# Designing a minibinder for a Blastocystis ferredoxin-type domain

The target is the 2Fe-2S ferredoxin-type domain-containing protein from Blastocystis hominis.

Target sequence: MAFLLRSVPLLTKRTCYSVFTRQFGVEFKLHSVADEDTIDVEADKGLTLLDVCQNEGVDVTAVCGGGGSCGSCNVILPQDLFDALPPAKEQEAELLNTVVFGRKPTSRLACCVKISEKFAGKTIEVPLPL

Starting binder: GPSKKENEEIYKVEALTFDAVIDRLKNGSKAYLDYAAKLYNLMIKAGYVKEARRLARMFTYNAEKGNVAEVEKLKEIHERNMKKILGL

Co-folded model of the target and the binder:
């Protein structure tokens, strides 16, 4: 069946180690409006949501490179996740209220949101990039 | 739809492309460009257009900005997800 080797690898220790460490990532979903597709992702806690989008090839605008000073990396969170996260700090909240194109009630800036266990099983909407 | 053989080839070439990106990050090799182009063309031919475009962005980003540990994790995630998409 499998194109891949079964469970007995011609693997090095590095490959085995990588598989083991991935078992601790948080699993959630990204829905890309641009691609009209939802993908499964697994990401370590502490990464920003922008990091995850970029690592996965999800089309997202990040004008400031993840510095938190622009409003370009808008994402739409499900209500329960939005409510569970720490509220946006003053700089992020100001950007969301003044310059974010397509802002919704549960919008956050992807560069300002860190992955945590609260993301498990959630679907994040990534709107059309600017 | 795509044949089982086409889907198996896509799966294989994706794995090779990840290995080539890791080689790029470790050793500066540009071999990943040929693998990524082959993967893109195979996926477009099979009708996986949105997936092909997303993977092209992923490989471009990671070949330039990624690191080995993260790309190894992405390889494992994407091999599982690609199996699901391809019905393997």
């Amino acid at each position: 069946m499998a194109f891949l080797l079964r469970s007995v690898p011609l693997l090095t220790k590095r490959t085995c180690y990588s598989v083991f460490t991935r078992q601790f990532g948080v699993e959630f979903k990204l829905h890309s409006v641009a691609d009209e597709d939802t993908i499964d992702v697994e990401a370590d806690k502490g990464l920003t949501l922008l990091d995850v989008c970029q690592n996965e090839g999800v089309d997202v605008t990040a004008v400031c490179g993840g510095g938190g000073s622009c409003g370009s990396c808008n994402v739409i969170l499900p209500q329960d996740l939005f409510d569970a996260l720490p509220p946006a700090k003053e700089q992020e909240a100001e950007l969301l209220n003044t310059v974010v194109f397509g802002r919704k009630p549960t919008s956050r800036l992807a560069c300002c949101v860190k992955i945590s266990e609260k993301f498990a099983g959630k679907t994040i909407e990534v709107p059309l990039p600017l | 739809g795509p044949s089982k053989k086409e889907n198996e080839e896509i799966y294989k070439v994706e794995a090779l492309t990840f290995d080539a990106v890791i080689d790029r990050l470790k050793n500066g090799s540009k071999a990943y460009l040929d693998y990524a182009a082959k993967l893109y063309n195979l996926m477009i031919k099979a009708g996986y257009v949105k997936e092909a475009r997303r993977l092209a962005r992923m490989f471009t980003y990671n070949a330039e900005k990624g690191n080995v540990a993260e790309v190894e994790k992405l390889k494992e995630i994407h091999e599982r997800n690609m199996k699901k998409i391809l019905g393997l």

All structures and effects described here are a model's predictions, unverified by experiment.

## The charged side chains of helices 3 and 4

What happens to affinity when E8Q+I77Y+R80E is introduced into the binder?

Prediction: Affinity falls sharply. Binder E8, on helix 1, has no lasting target contact, while on helix 4, I77 rests against target E42 and R80 forms a salt bridge with it. The mutant has no reliable placement on the target. Replacing that bridge with two negative charges is a plausible cause, though the three changes cannot be separated.

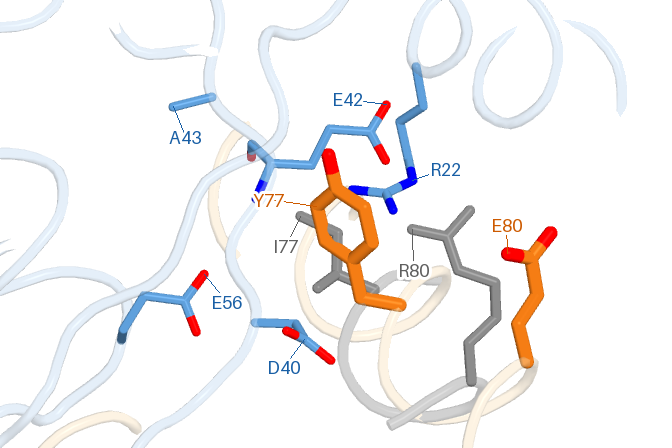
I77Y and R80E near target E42, with old side chains in gray, new ones in orange and target residues in blue. Dashes in these pictures mark polar contacts in a single prediction; the text goes by what most predictions agree on, which may be fewer bonds.

Does R54Q weaken or strengthen binding?

Prediction: It weakens it greatly. Binder R54, on helix 3, lies against target I39 and G57 and hydrogen-bonds to the backbone of target E56. With this change alone, the model cannot settle on a complex. Glutamine can donate hydrogen bonds, but probably lacks the reach to do both jobs.

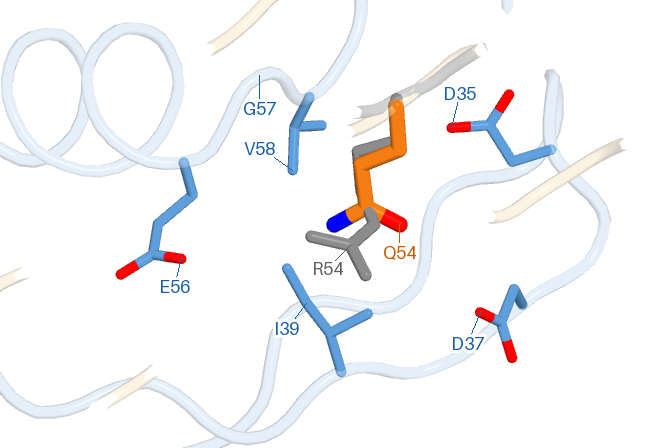
R54Q with target I39, E56 and G57.

Would R54E+R57H+E76T make the binder better?

Prediction: Probably not; it looks far worse. Besides replacing R54, this mutant removes binder R57, which pairs with target D35, hydrogen-bonds to the backbone of G57 and leans on G57 and D59. Binder E76, which touches target R22, goes too. No dependable pose emerges, perhaps because two positive charges vanish from beside an acidic surface.

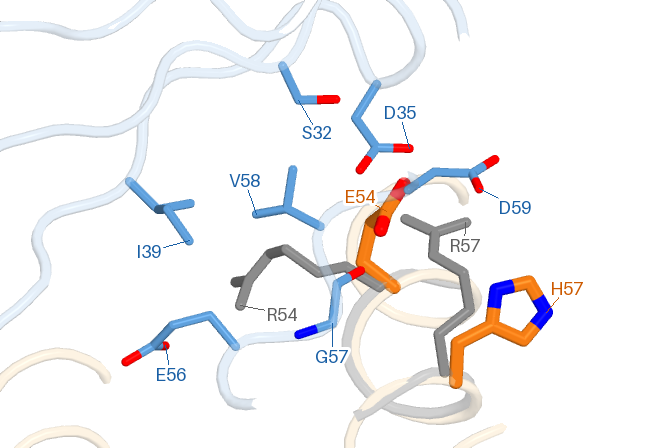
R54E and R57H with target D35, I39, E56, G57 and D59.

In short, what is the expected effect of Y11F+R54K?

Prediction: Binding should diminish greatly, and the binder's position becomes uncertain. Binder Y11, on helix 1, makes no regular target contact, so suspicion falls on R54K. Lysine keeps the charge but lacks arginine's flat tip with its several hydrogen-bond donors, which suggests that charge alone is not enough here.

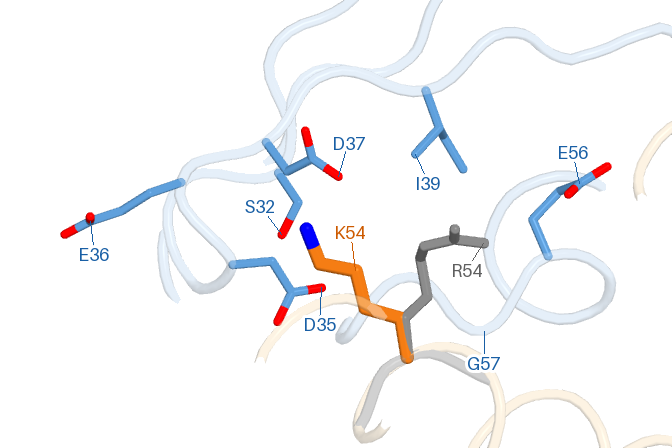
R54K with target I39, E56 and G57.

Consider K73D. Does it raise, lower or preserve binding?

Prediction: It lowers it substantially. Binder K73, on helix 4, forms a salt bridge with D44 in a target loop. Aspartate presumably turns attraction into repulsion, and no clear binding arrangement remains. The starting binder is still the working design.

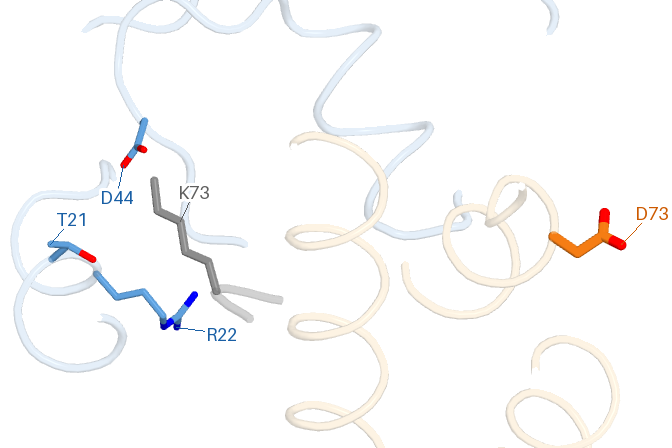
K73D with target R22 and D44.

## Around the target's short helix

What does I77R do to affinity?

Prediction: Affinity rises. Where isoleucine rests against target E42, arginine forms a salt bridge with E56 in the target's helix. The binder shifts, and its H78 loses a hydrogen bond to E56, but the new charge pair apparently outweighs that cost. This mutant becomes the working design.

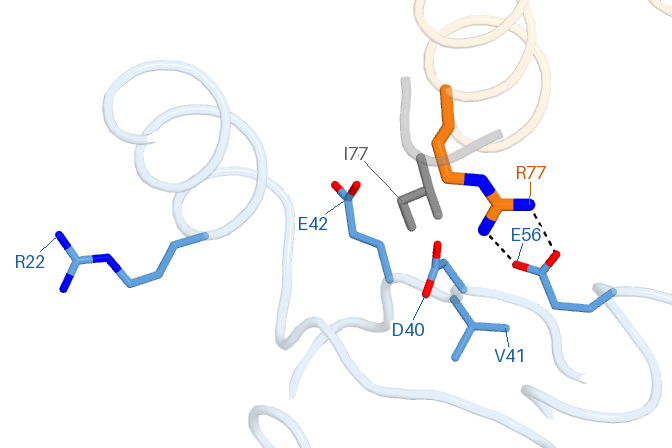
I77R with target D40, V41, E42 and E56.

Does E70D+R80W weaken or strengthen binding?

Prediction: It weakens it markedly. On helix 4, shortening binder E70 ends an awkward approach to the like-charged target D44, but tryptophan gives up R80's salt bridge with target E42. Neither new residue keeps a contact. The binder also moves, breaking hydrogen bonds from its Y61 to target Q54 and from its N62 to the backbone of target N55. Those losses seem to exceed any relief, including that of binder E51 no longer crowding target D37.

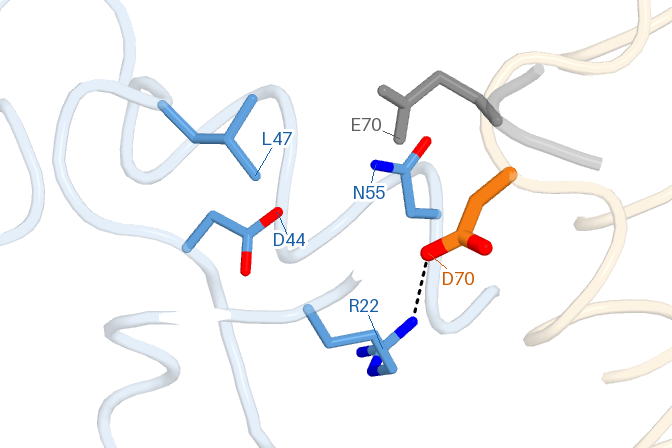
E70D with target D44, L47 and N55.

Would K50H+R57Q improve the binder?

Prediction: Probably not; it looks much worse. Binder K50, on helix 3, hydrogen-bonds to the backbone of target E36 and lies against D37, while binder R57 bridges to target D35. Both replacements are shorter and largely uncharged, which may explain why the model finds no convincing complex. Either could be responsible.

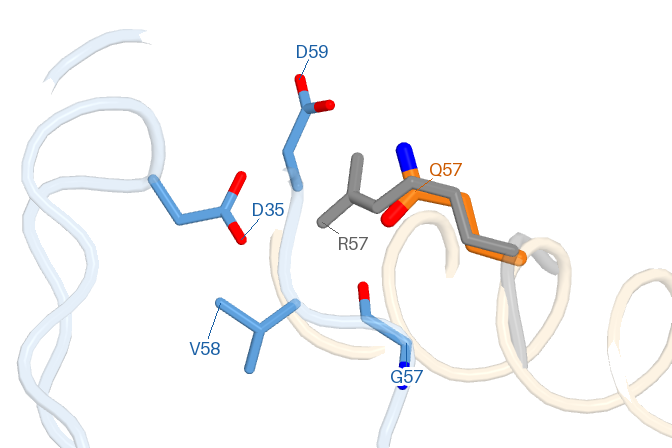
R57Q with target D35, G57 and D59.

Briefly, how should L55S+N62L+E70M affect binding?

Prediction: It should diminish greatly, with no trustworthy pose. Methionine removes binder E70's negative charge from beside target D44, but leucine cannot make binder N62's side-chain hydrogen bond to the target N55 backbone. Binder L55 has no persistent target contact, though serine there might loosen the binder's own fold. The blame cannot be assigned to one change.

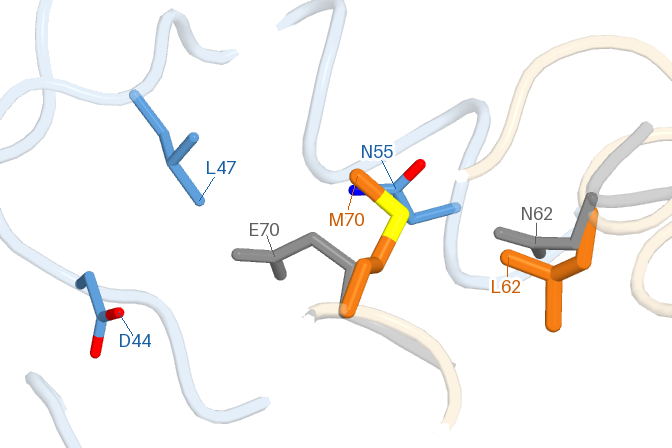
N62L and E70M with target D44, L47 and N55.

Take Y61L+R77Q. Does it raise, lower or preserve binding?

Prediction: It lowers it steeply. Binder Y61, on helix 3, both presses against target Q54 and hydrogen-bonds to it, and binder R77 pairs with target E56. Leucine has no hydroxyl and glutamine no charge, so two holds on the target's helix are probably compromised together. The resulting pose is unreliable.

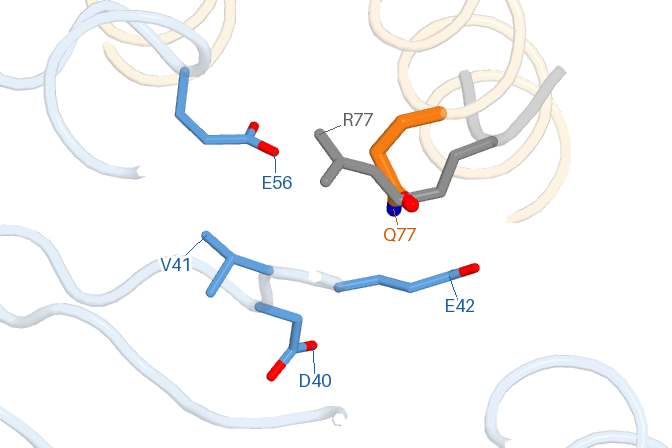
R77Q with target D40, V41, E42 and E56.

What happens to affinity with R57H+K73R?

Prediction: Affinity drops a long way, and the model cannot place the binder with confidence. Arginine at 73 could in principle keep the salt bridge to target D44, whereas histidine at 57 is poorly suited to reaching target D35. That makes R57H the likelier cause, although it is never tested alone.

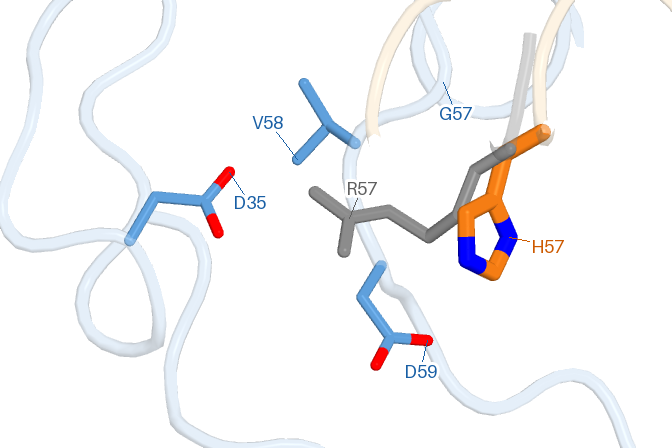
R57H with target D35, G57 and D59.

Does A36K+E70M weaken or strengthen binding?

Prediction: It strengthens it. Binder position 36, on helix 2, has no stable target contact before or after. At 70, a negative charge beside target D44 gives way to a neutral side chain that nestles against target N55, and binder R77 gains contact with target E42. The contacts point to E70M, though A36K may contribute, and the earlier setback with methionine evidently depended on its companions. Both changes join the working design.

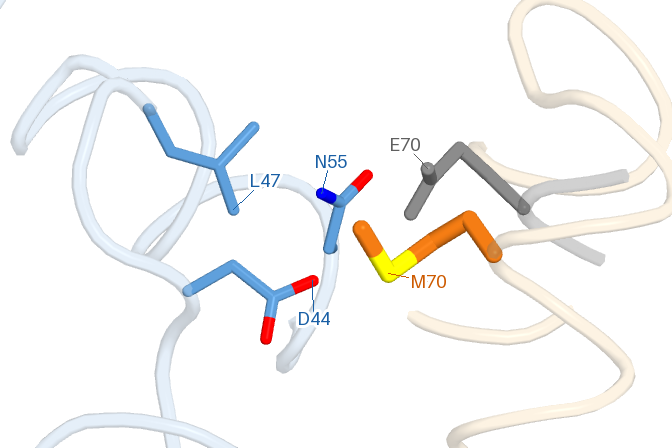
E70M with target D44, L47 and N55.

Would Y61K make the binder better?

Prediction: Probably not; it looks far worse. Binder Y61 now rests against both Q54 and N55 of the target and hydrogen-bonds to Q54. With lysine, no well-defined complex appears. These neutral partners seem to suit a broad ring better than a flexible, charged chain.

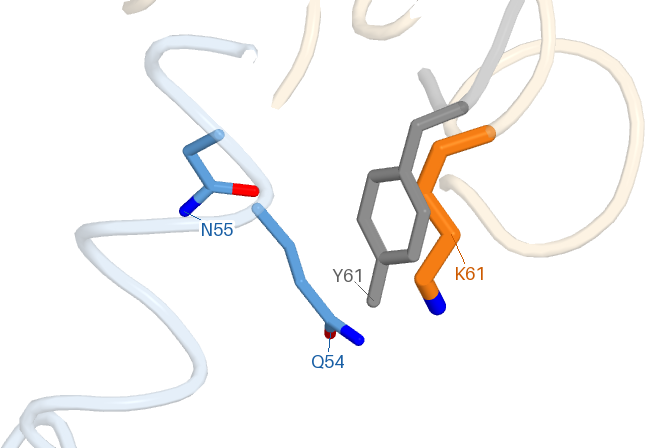
Y61K with target Q54 and N55.

## Along helix 4 and its neighbours

What is the expected effect of M70A+E76F+K83D?

Prediction: Binding should diminish. Alanine loses binder M70's contact with target N55, and binder R77 loses its contact with target E42. Binder E76 only grazes target F24, and phenylalanine finds no lasting partner there. Position 83 has none either way. The lost packing is a reasonable explanation, though the added aspartate could also matter near an acidic target.

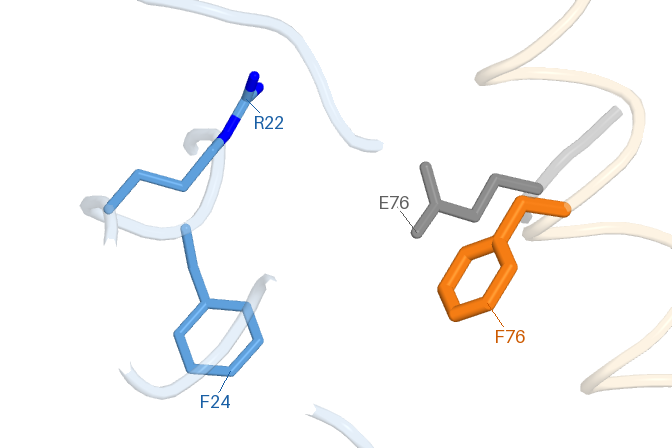
E76F with target R22 and F24.

Consider E14F+A56N+N81R. Does it raise, lower or preserve binding?

Prediction: It raises it. Binder positions 14 and 56 form no sustained target contacts in either version. N81 has none in the working design, but arginine there reaches a target strand, forming a salt bridge with D37 and lying against I39. Binder H78 also regains its hydrogen bond to target E56. N81R is the most visible contributor, without being isolated, and all three changes are kept.

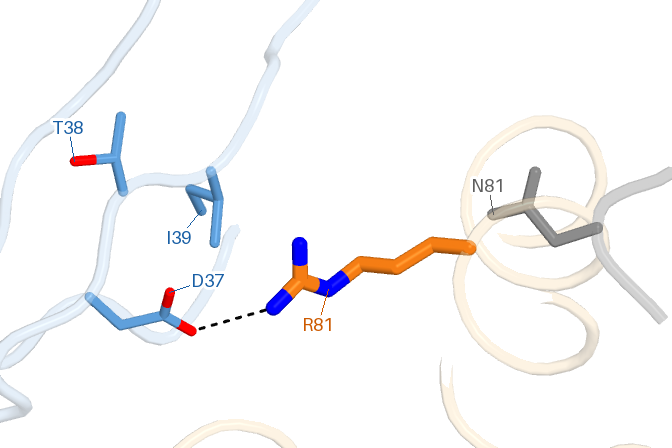
N81R with target D37, T38 and I39, the old binder overlaid on the new pose.

What happens to affinity when Y61F+R77E is introduced?

Prediction: Affinity falls heavily. Phenylalanine still sits against target Q54 but loses the hydrogen bond. Binder R77 bridges to target E56, hydrogen-bonds to the D40 backbone and touches V41; glutamate instead brings a negative charge close to both E42 and E56. Binder R81 picks up a bridge to E56, apparently too little to compensate. The working design stays as it is.

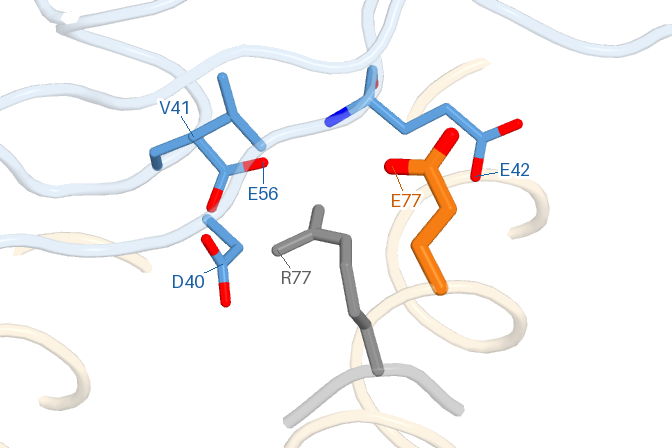
R77E with target D40, V41, E42 and E56.

## What this target wants

The best design carries E14F+A36K+A56N+E70M+I77R+N81R. It is predicted to bind far better than the start, with a confidently modelled interface.

Final binder: GPSKKENEEIYKVFALTFDAVIDRLKNGSKAYLDYKAKLYNLMIKAGYVKEARRLNRMFTYNAEKGNVAMVEKLKERHERRMKKILGL

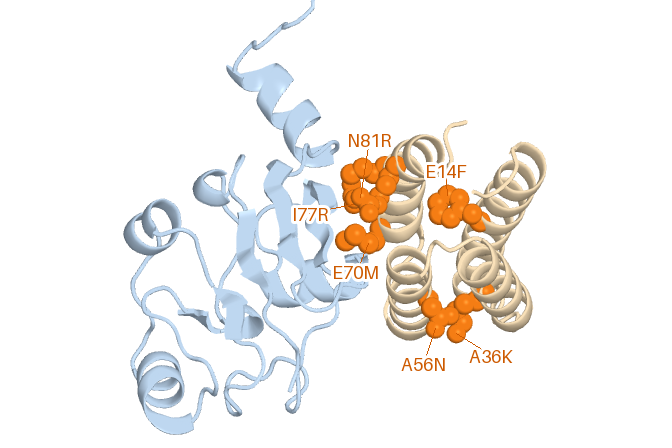
The final complex, with the target in pale blue, the binder in pale orange and side chains that differ from the start as orange spheres.

The predictions favor a binder whose helices 3 and 4 present long, positive side chains to the target's acidic residues. On helix 3, that means arginine at 54 for target I39, G57 and the E56 backbone, and arginine at 57 for target D35, with K50 bonding to the target E36 backbone. On helix 4, it means lysine at 73 for target D44, arginine at 77 for E56 and arginine at 81 for D37.

Around the target's helix, the predictions favor shape and hydrogen bonding. Binder Y61 meets target Q54, N62 bonds to the N55 backbone, and H78 bonds to E56. Binder M58 rests on target E56, L74 on N55, and M70 on L47 and N55.

They argue against acidic residues at binder positions 70, 73, 77 and 80, shorter substitutes for R54 or R57, and lysine at 61. The evidence is clearest for positions 54, 61, 73 and 77, each tested by a single change; the rest is inferred from combined changes and modelled contacts.